Reading an Interface: A Small Binder on a DUF4268 Domain Protein

The target is a DUF4268 domain-containing protein from Algoriphagus, and the binder is a 64-residue minibinder.

Target sequence: MTKSPGNPDLDLWKDQELFKKQHRLKLQFWEILSLIAEEISNESLSKICKKHKSKKLSRGNDLLGMPYQVLDIIRNFDPENGLNIRVLNWFGNGIYLFLLVGQKKYHQTSSFPMRNNFYLSLTESPWDYPGMILENQKTKTPDKEPINKENLLVWFKEISIFGDKKEIIKTISEQINTCINELSSILETEK
Starting binder sequence: MFDVEIDKNLNEGDEPDVEVFVPDPSDDDIKEIVREVLLIHKKKGALVRVISSKGIRRFKLELN

Predicted structure:
């Protein structure tokens, strides 16, 4: 039933199963991200970034009206040499894999995301997910010199998930491990 | 990084904008986490709950 923006949908408000399903989904995906965090060793992360911060899980209830969850596998926000791997689960909008890199790290590593179907974000802020995802402020053909030199540069792509919990964990973990392995190879060669 | 003030008057029951789980954050790490939350939500203020190995800390932060 179509509702006026000014009036609540009382049938929807009393739909207990709707609220239970949303709650269950939040818990299921939170567990998935938590298990992925446990699988990735800190030792493997140190091979691609020696000054990384600890892993981080975070969640909010209202990014443009939708819950979201974030897993940060590696965190280093240095503007020149920073390197970050992030997974965003944005309910209703998908699951996305991000590489956030400093200016020098971008030039050292860009061959990997360019070969692996990542987009480079064109948003002013590295955290403008609506701009990147809903407004498609992104490109696959970046200039040699990035447009925004004052912030971390952001590569991202959607991860297509399917199946049950184990299959989802495997899919996301494989994407993360691919990033770690390929970035480790690139950074080892550039010594 | 902007200076961020911590509001010590937060009630335990206040609903946060974001919950963050991180094992042993430094003060600088917390400041960066909170700044990120503000920028994700395009806000001048946020209520953040940080859960760590040392307990739960609550922040109400505003960018000056």
């Amino acid at each position: 039933m179509t509702k006026s923006p000014g009036n609540p949908d009382l049938d929807l408000w009393k739909d207990q199963e709707l609220f239970k399903k949303q709650h269950r989904l939040k818990l299921q995906f939170w567990e998935i991200l938590s298990l992925i965090a446990e699988e990735i060793s800190n030792e493997s992360l140190s091979k691609i970034c020696k000054k990384h911060k600890s892993k981080k899980l975070s969640r909010g209830n209202d990014l443009l009206g939708m819950p979201y969850q974030v897993l940060d596998i590696i965190r280093n926000f240095d503007p020149e040499n920073g390197l970050n791997i992030r997974v965003l689960n944005w309910f209703g909008n998908g699951i996305y894999l991000f590489l956030l890199v400093g200016q020098k790290k971008y030039h050292q590593t860009s061959s990997f995301p360019m070969r692996n179907n990542f987009y480079l974000s064109l948003t002013e802020s590295p955290w403008d997910y609506p701009g990147m995802i809903l407004e498609n402020q992104k490109t696959k053909t970046p200039d040699k010199e990035p447009i925004n030199k004052e912030n971390l540069l952001v590569w991202f792509k959607e991860i297509s998930i399917f199946g049950d919990k184990k299959e989802i964990i495997k899919t996301i973990s494989e994407q993360i491990n691919t990033c770690i392995n390929e970035l480790s190879s690139i950074l080892e060669t550039e010594k | 990084m902007f200076d961020v003030e911590i509001d010590k008057n937060l009630n335990e029951g206040d609903e946060p904008d974001v919950e963050v789980f991180v094992p042993d954050p430094s003060d600088d790490d917390i400041k960066e986490i909170v700044r990120e939350v503000l920028l994700i939500h395009k806000k001048k203020g946020a209520l953040v709950r940080v859960i760590s190995s040392k307990g739960i800390r609550r922040f109400k932060l505003e960018l000056n």

The starting design sits on the target with one strand and one helix. Binder strand 2 runs beside a target strand: the backbones of E19 and F21 hydrogen-bond with target R59 and L57, while the F21 ring packs on W30, L57 and R59. Helix 1 brings acids to a basic surface, with D29 facing R75, E32 facing K53, and E36 facing K56 and R86. Further along the helix, L39 and I40 rest on W127, and H41 hydrogen-bonds to Y68.

Every pose and every outcome here is a structure model's prediction; no assay has measured any of it. Each mutant is compared with the best design so far, called the template.

1. Can strand 2 take a bulky ring while the helix gives up two acids? The edits are V22W, E32Q and E36I. V22 makes only light contact around K56, E32 pairs with K53, and E36 bridges K56 and R86 and packs on W127. Predicted binding is reduced, and the template stays. The model settles on no clear placement, so there are no new contacts to read. One likely factor is lost charge pairing, since neither glutamine nor isoleucine can form a salt bridge with the target's basic residues.

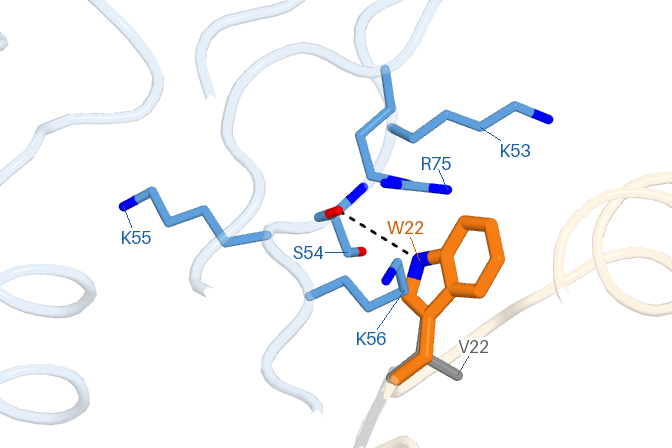
V22W, with the old side chain in gray, the new one in orange and target residues including K55, K56 and R75 in blue. Here and below, any dashes link polar atoms that lie close in one sampled model; the discussion ignores those that don't recur across predictions.

2. What if the edits reach the centre of the strand? This mutant carries E19T, F21P, E32V and E36R. E19 pairs with R59 through both backbone and side chain, F21 fills the spot by W30 and L57, and E32 and E36 face lysines and an arginine. Predicted binding is greatly reduced, so the template is kept. Again no reliable pose emerges. R36 would probably repel K56 and R86, though the four edits can't be separated.

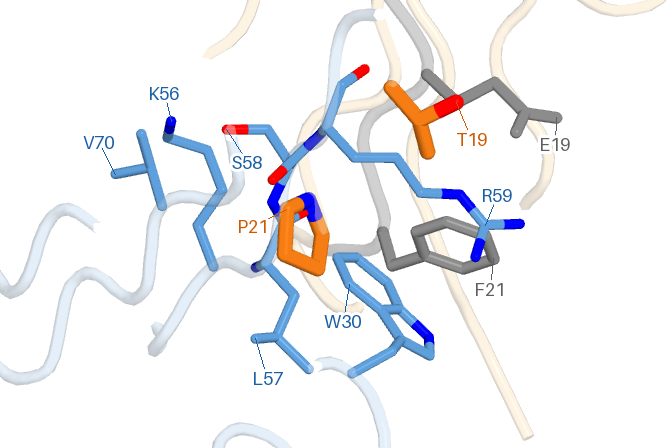
F21P and E19T laid onto the earlier pose, near target residues W30, L57 and R59.

3. Does the acidic start of strand 2 matter? The edits are E15D, D17N and E19Y. E15 and D17 only graze the target around N61, while E19 holds R59 with a salt bridge and a backbone hydrogen bond. The mutant falls far behind the template in predicted binding and is dropped. Its placement is uncertain, but tyrosine has no negative charge to offer R59, which may be part of the cause.

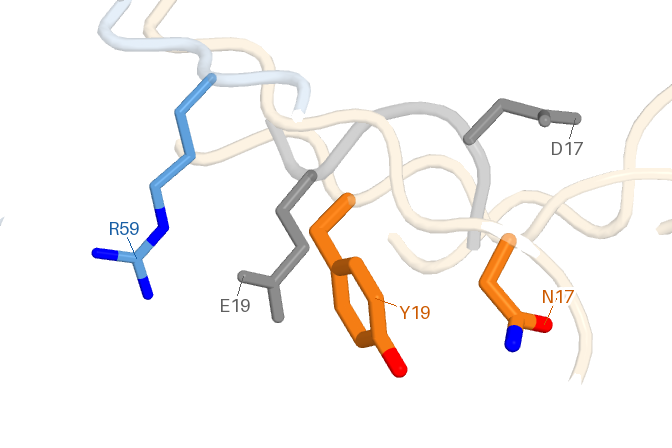
E19Y and D17N laid onto the earlier pose, near target residue R59.

4. Could polar side chains serve along the same strand? Here the edits are D17Q, V20T, F21K and E36T. V20 packs on K56 and S58, and F21 and E36 hold the places already described. Predicted binding is again greatly reduced, and the template doesn't change. With no dependable pose, the reason is inferred: K21 swaps an aromatic ring for a positive charge close to R59.

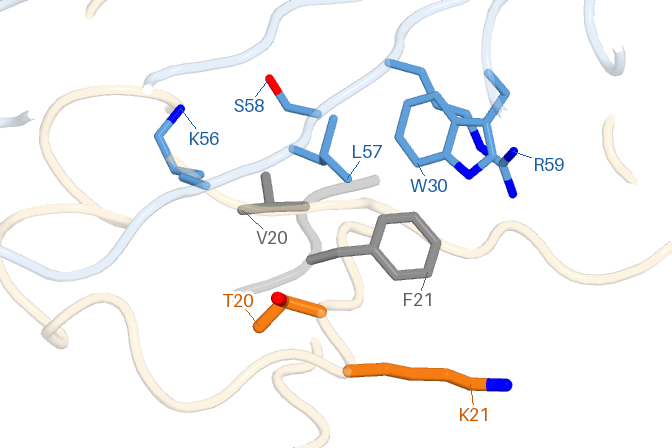
F21K and V20T laid onto the earlier pose, near target residues W30, K56, L57 and R59.

5. What do gentler changes do? The edits are V20I, I33M and I40T. V20 touches K56 and S58, I33 touches K56, and I40 packs on L63, W127 and Y129. Predicted binding is improved, and this mutant becomes the template. I20 and M33 keep their predecessors' contacts, while T40 keeps only Y129, and E32 no longer packs on F77. The contact list has shrunk, so it doesn't explain the gain, and none of the three edits can claim it alone.

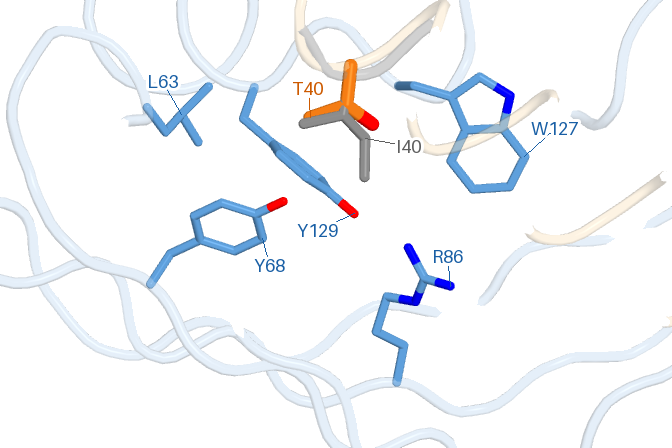
I40T, near target residues L63, W127 and Y129.

6. Can the strand lose its acid and its ring if the helix gains a new charge? The edits are E19I, F21P, E36Q and K42R. E19, F21 and E36 make their usual contacts, and K42 lies loosely near D128. Predicted binding is greatly reduced, and the template holds. R42 does form salt bridges with D128 and E135, and I19 keeps the backbone bond to R59. But the pose shifts, P21 only brushes W30 and L57, and Q36 no longer has a salt bridge. Proline lacks the backbone N-H of other residues, which may help explain why the bond to L57 disappears.

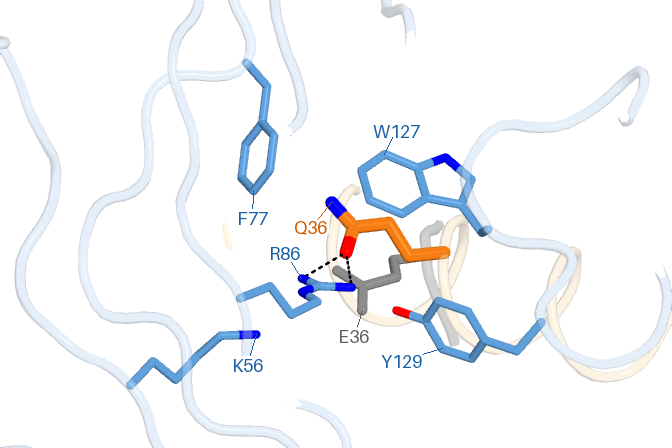
E36Q, near target residues K56, R86 and W127.

7. Is the patch around K56 and W127 fussy about polarity? This mutant has I20T, M33Q and T40V. I20 packs on K56 and S58, M33 on K56, and T40 on Y129. Predicted binding is unchanged, so the template stays. T20 keeps the old contacts, Q33 hydrogen-bonds to K56, and V40 reaches L63 and W127 as well as Y129. Perhaps these positions accept both polar and greasy side chains, although opposing effects could also cancel.

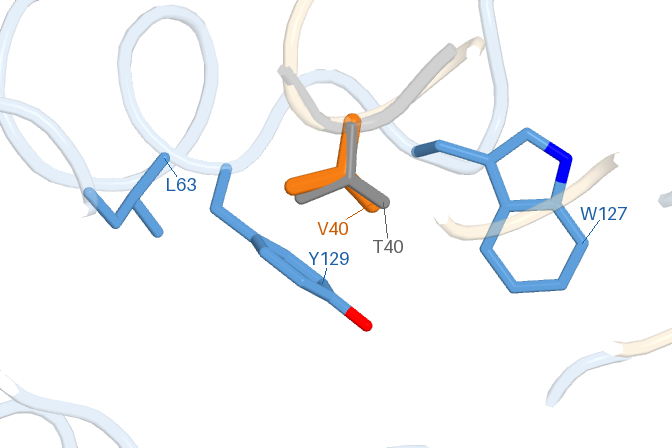
T40V, near target residues L63, W127 and Y129.

8. What if an acid replaces the ring, and the helix acids change too? The edits are F21E, D29L and E32D. F21 sits by W30, L57 and R59, D29 pairs with K53 and R75, and E32 pairs with K53. The result is a large drop in predicted binding, and the template remains. No trustworthy pose is left to inspect. E21 might attract R59, but it can't replace the ring's greasy contact with W30 and L57.

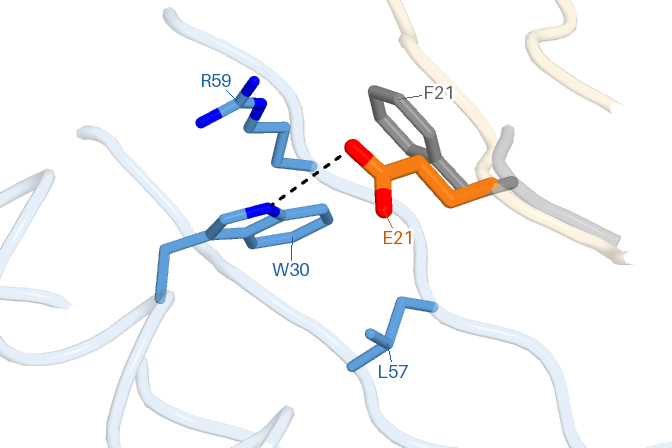
F21E, near target residues W30, L57 and R59.

9. And the same acid with different partners? The edits are V18S, F21E, E32P and H41N. V18 lightly touches S58, R59 and Y68, while H41 packs on Y68 and hydrogen-bonds to it and to the backbone of D62. Predicted binding is greatly reduced, and the template is retained. The pose is unclear once more. Proline tends to disrupt helices, so P32 may add to the damage.

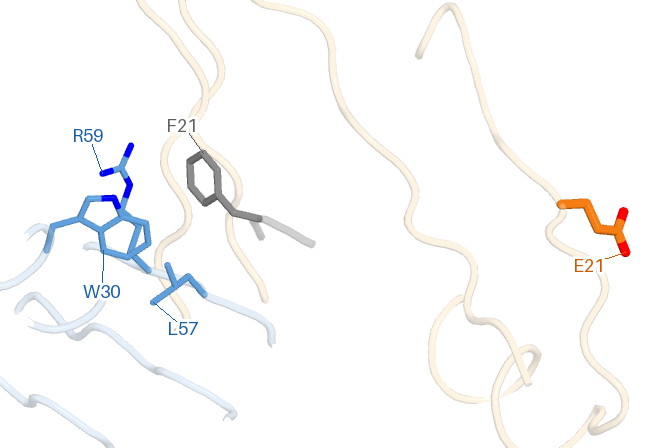
F21E laid onto the earlier pose, near target residues W30, L57 and R59.

10. Does P23 need to be a proline? P23E is the only edit, in a loop where P23 packs on S54. Predicted binding is unchanged, and the template stays as it is. The backbone of E23 now hydrogen-bonds to S54, a swap of one modest contact for another that may explain the even result.

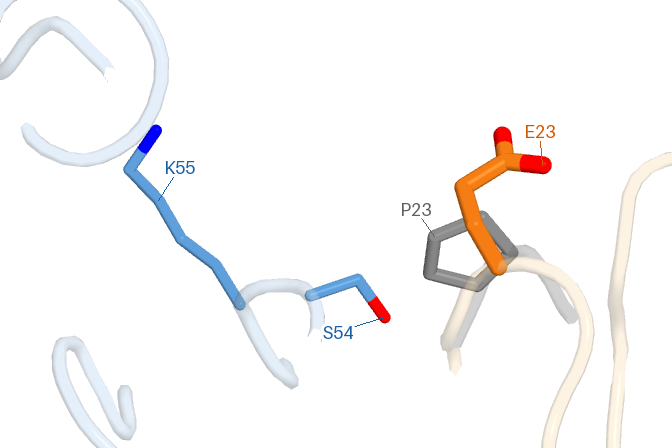
P23E, near target residues S54 and K55.

11. Can the interface be made richer at several points at once? The edits are V18E, V22Q, L39Y and T40L. V18 is a light contact, V22 packs on K56, L39 on W127 and T40 on Y129. Predicted binding is reduced, and the template is unchanged. Yet E18 hydrogen-bonds to Y68, Q22 to R75, Y39 still packs on W127, and L40 spreads over L63, Y68 and Y129. These contacts don't explain the loss.

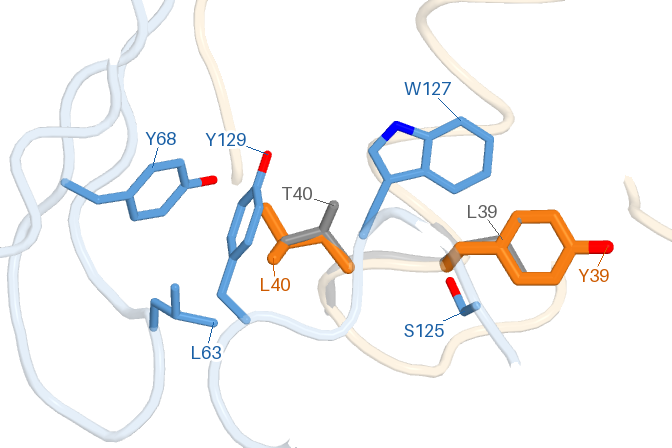
T40L and L39Y, near target residues L63, Y68, W127 and Y129.

12. What happens when P23E returns with edits away from the interface? It is joined by N9S, D27E and L61V, at three positions with no steady target contact. Predicted binding is improved, and this mutant is the new template. E23 makes the same backbone bond to S54 as before, and the other three still touch nothing. Because P23E alone made no difference, the gain probably depends on the companion edits, perhaps through the binder's own fold, but the contacts can't show how.

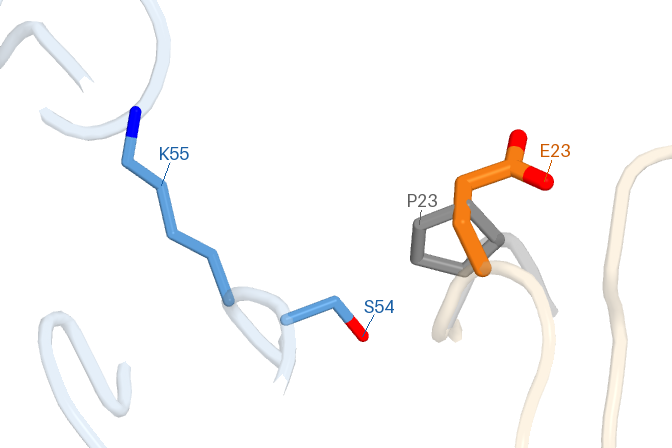
P23E in its new company, near target residues S54 and K55.

13. Does a proline suit strand 1? The edits are K8P, D14E and T40I. K8 and D14 have no steady target contact, and T40 packs on Y129. Predicted binding is reduced, so the template is kept. I40 adds contact with W127, so the cause may lie elsewhere: proline often fits poorly within a strand. That remains a guess, since the edits came together.

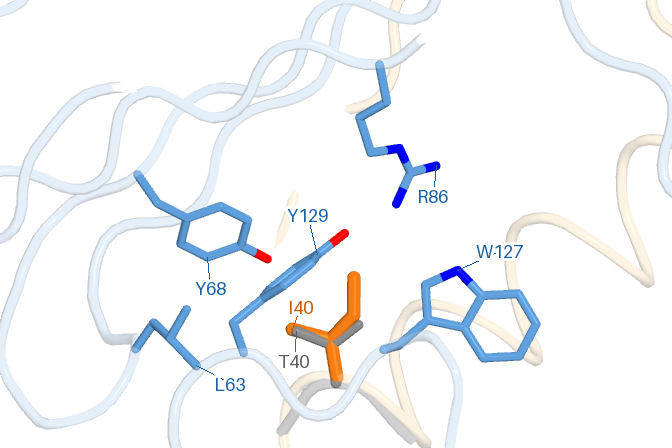
T40I, near target residues L63, W127 and Y129.

14. Would a large aromatic help at position 18? V18Y is the single edit, replacing a valine that only skims S58, R59, G60 and Y68. Predicted binding is reduced, and the template stands. Y18 packs on all four and hydrogen-bonds to S58, while K42 loses its salt bridge with D128. The added contacts outnumber the lost one, so the list doesn't account for the result.

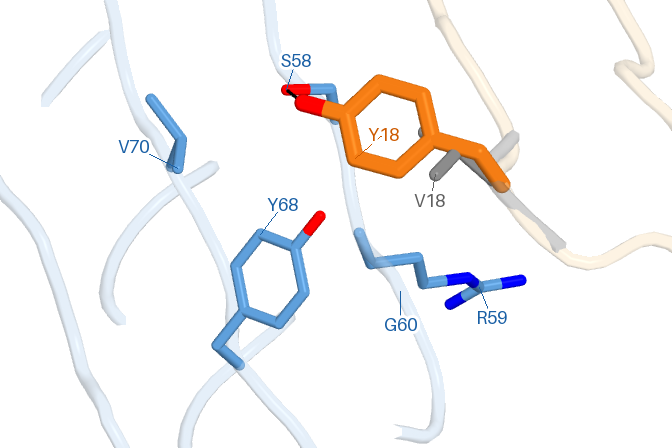
V18Y, near target residues S58, R59, G60 and Y68.

15. Can one residue that never touches the target matter? K8V changes only strand 1, where K8 has no steady contact. Predicted binding is greatly improved, and the mutant becomes the template. V8 touches nothing either, but F2 now packs on K55, K56 and L57. Salt bridges from E32 to K53 and K42 to D128 disappear, as does H41's bond to the backbone of D62. Trading lysine's charge for a small greasy side chain may suit the binder's own packing and help F2 reach the target.

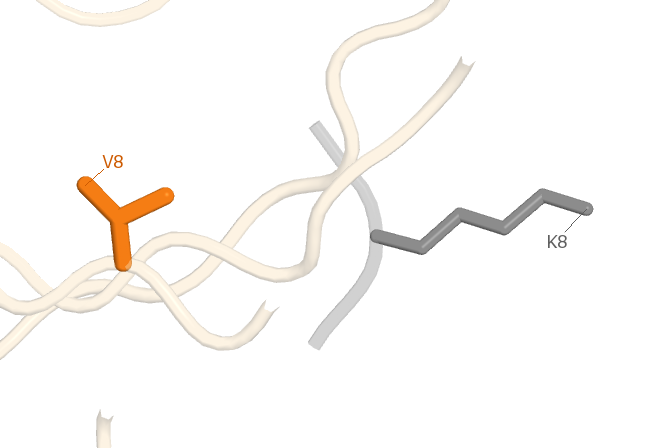
K8V, with the old binder laid onto the new pose and no target residue close enough to draw.

16. How much change can strand 2 now absorb? The edits are D17E, F21I and E23D. D17 shares a backbone hydrogen bond with N61, F21 holds W30, L57 and R59, and E23's backbone bonds to S54. Predicted binding is greatly reduced, and the template is kept. The pose shifts, and all three edited positions lose the target. M1 packs on A37, K55 and L57 instead. Isoleucine is greasy but not aromatic, which may be too little at position 21.

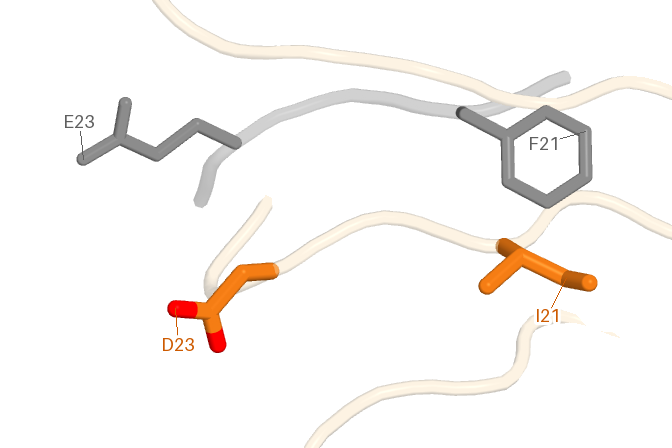
F21I and E23D, with the old binder laid onto the new pose and no target residue close enough to draw.

The best design overall is therefore the K8V mutant, whose predicted binding is greatly improved over the starting design.

Final binder sequence: MFDVEIDVSLNEGDEPDVEIFVEDPSEDDIKEMVREVLLTHKKKGALVRVISSKGIRRFKVELN

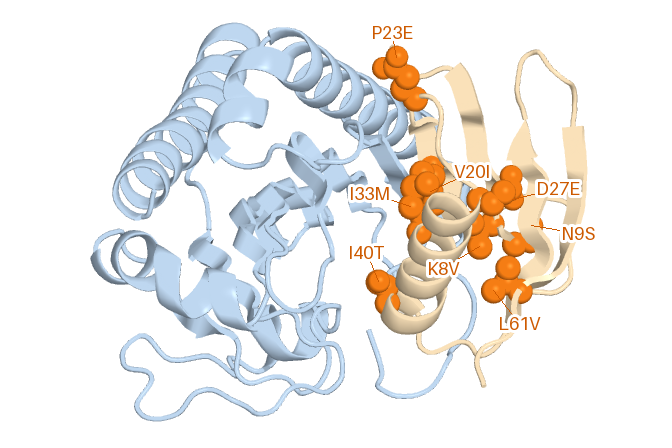
The whole final complex, with the target in pale blue, the binder in pale orange and the side chains that differ from the start as orange spheres.

What does this target want from a binder? The predictions favor a strand paired with target residues L57 to N61, anchored by an aromatic at position 21. Proline, lysine, glutamate and isoleucine there all appear in greatly reduced mutants, though never alone. They also favor acids facing the basic surface: E19 toward R59, D29 toward K53 and R75, and E36 toward K56 and R86. Every mutant that replaces one of these is reduced, always with other edits alongside. E32 is less certain, since its salt bridge is absent from the best design.

Positions 20 and 33, beside K56, seem to accept greasy or polar side chains. At 40, threonine serves well and valine looks tolerable, while leucine and isoleucine appear in reduced mutants without being isolated. Position 18 is best left small, as tyrosine alone reduces predicted binding. Finally, look beyond the interface: valine at position 8 touches nothing, yet brings the clearest single-edit gain. Avoid breaking the central strand, putting positive charge against the basic patch, or assuming that more contacts mean better predicted binding.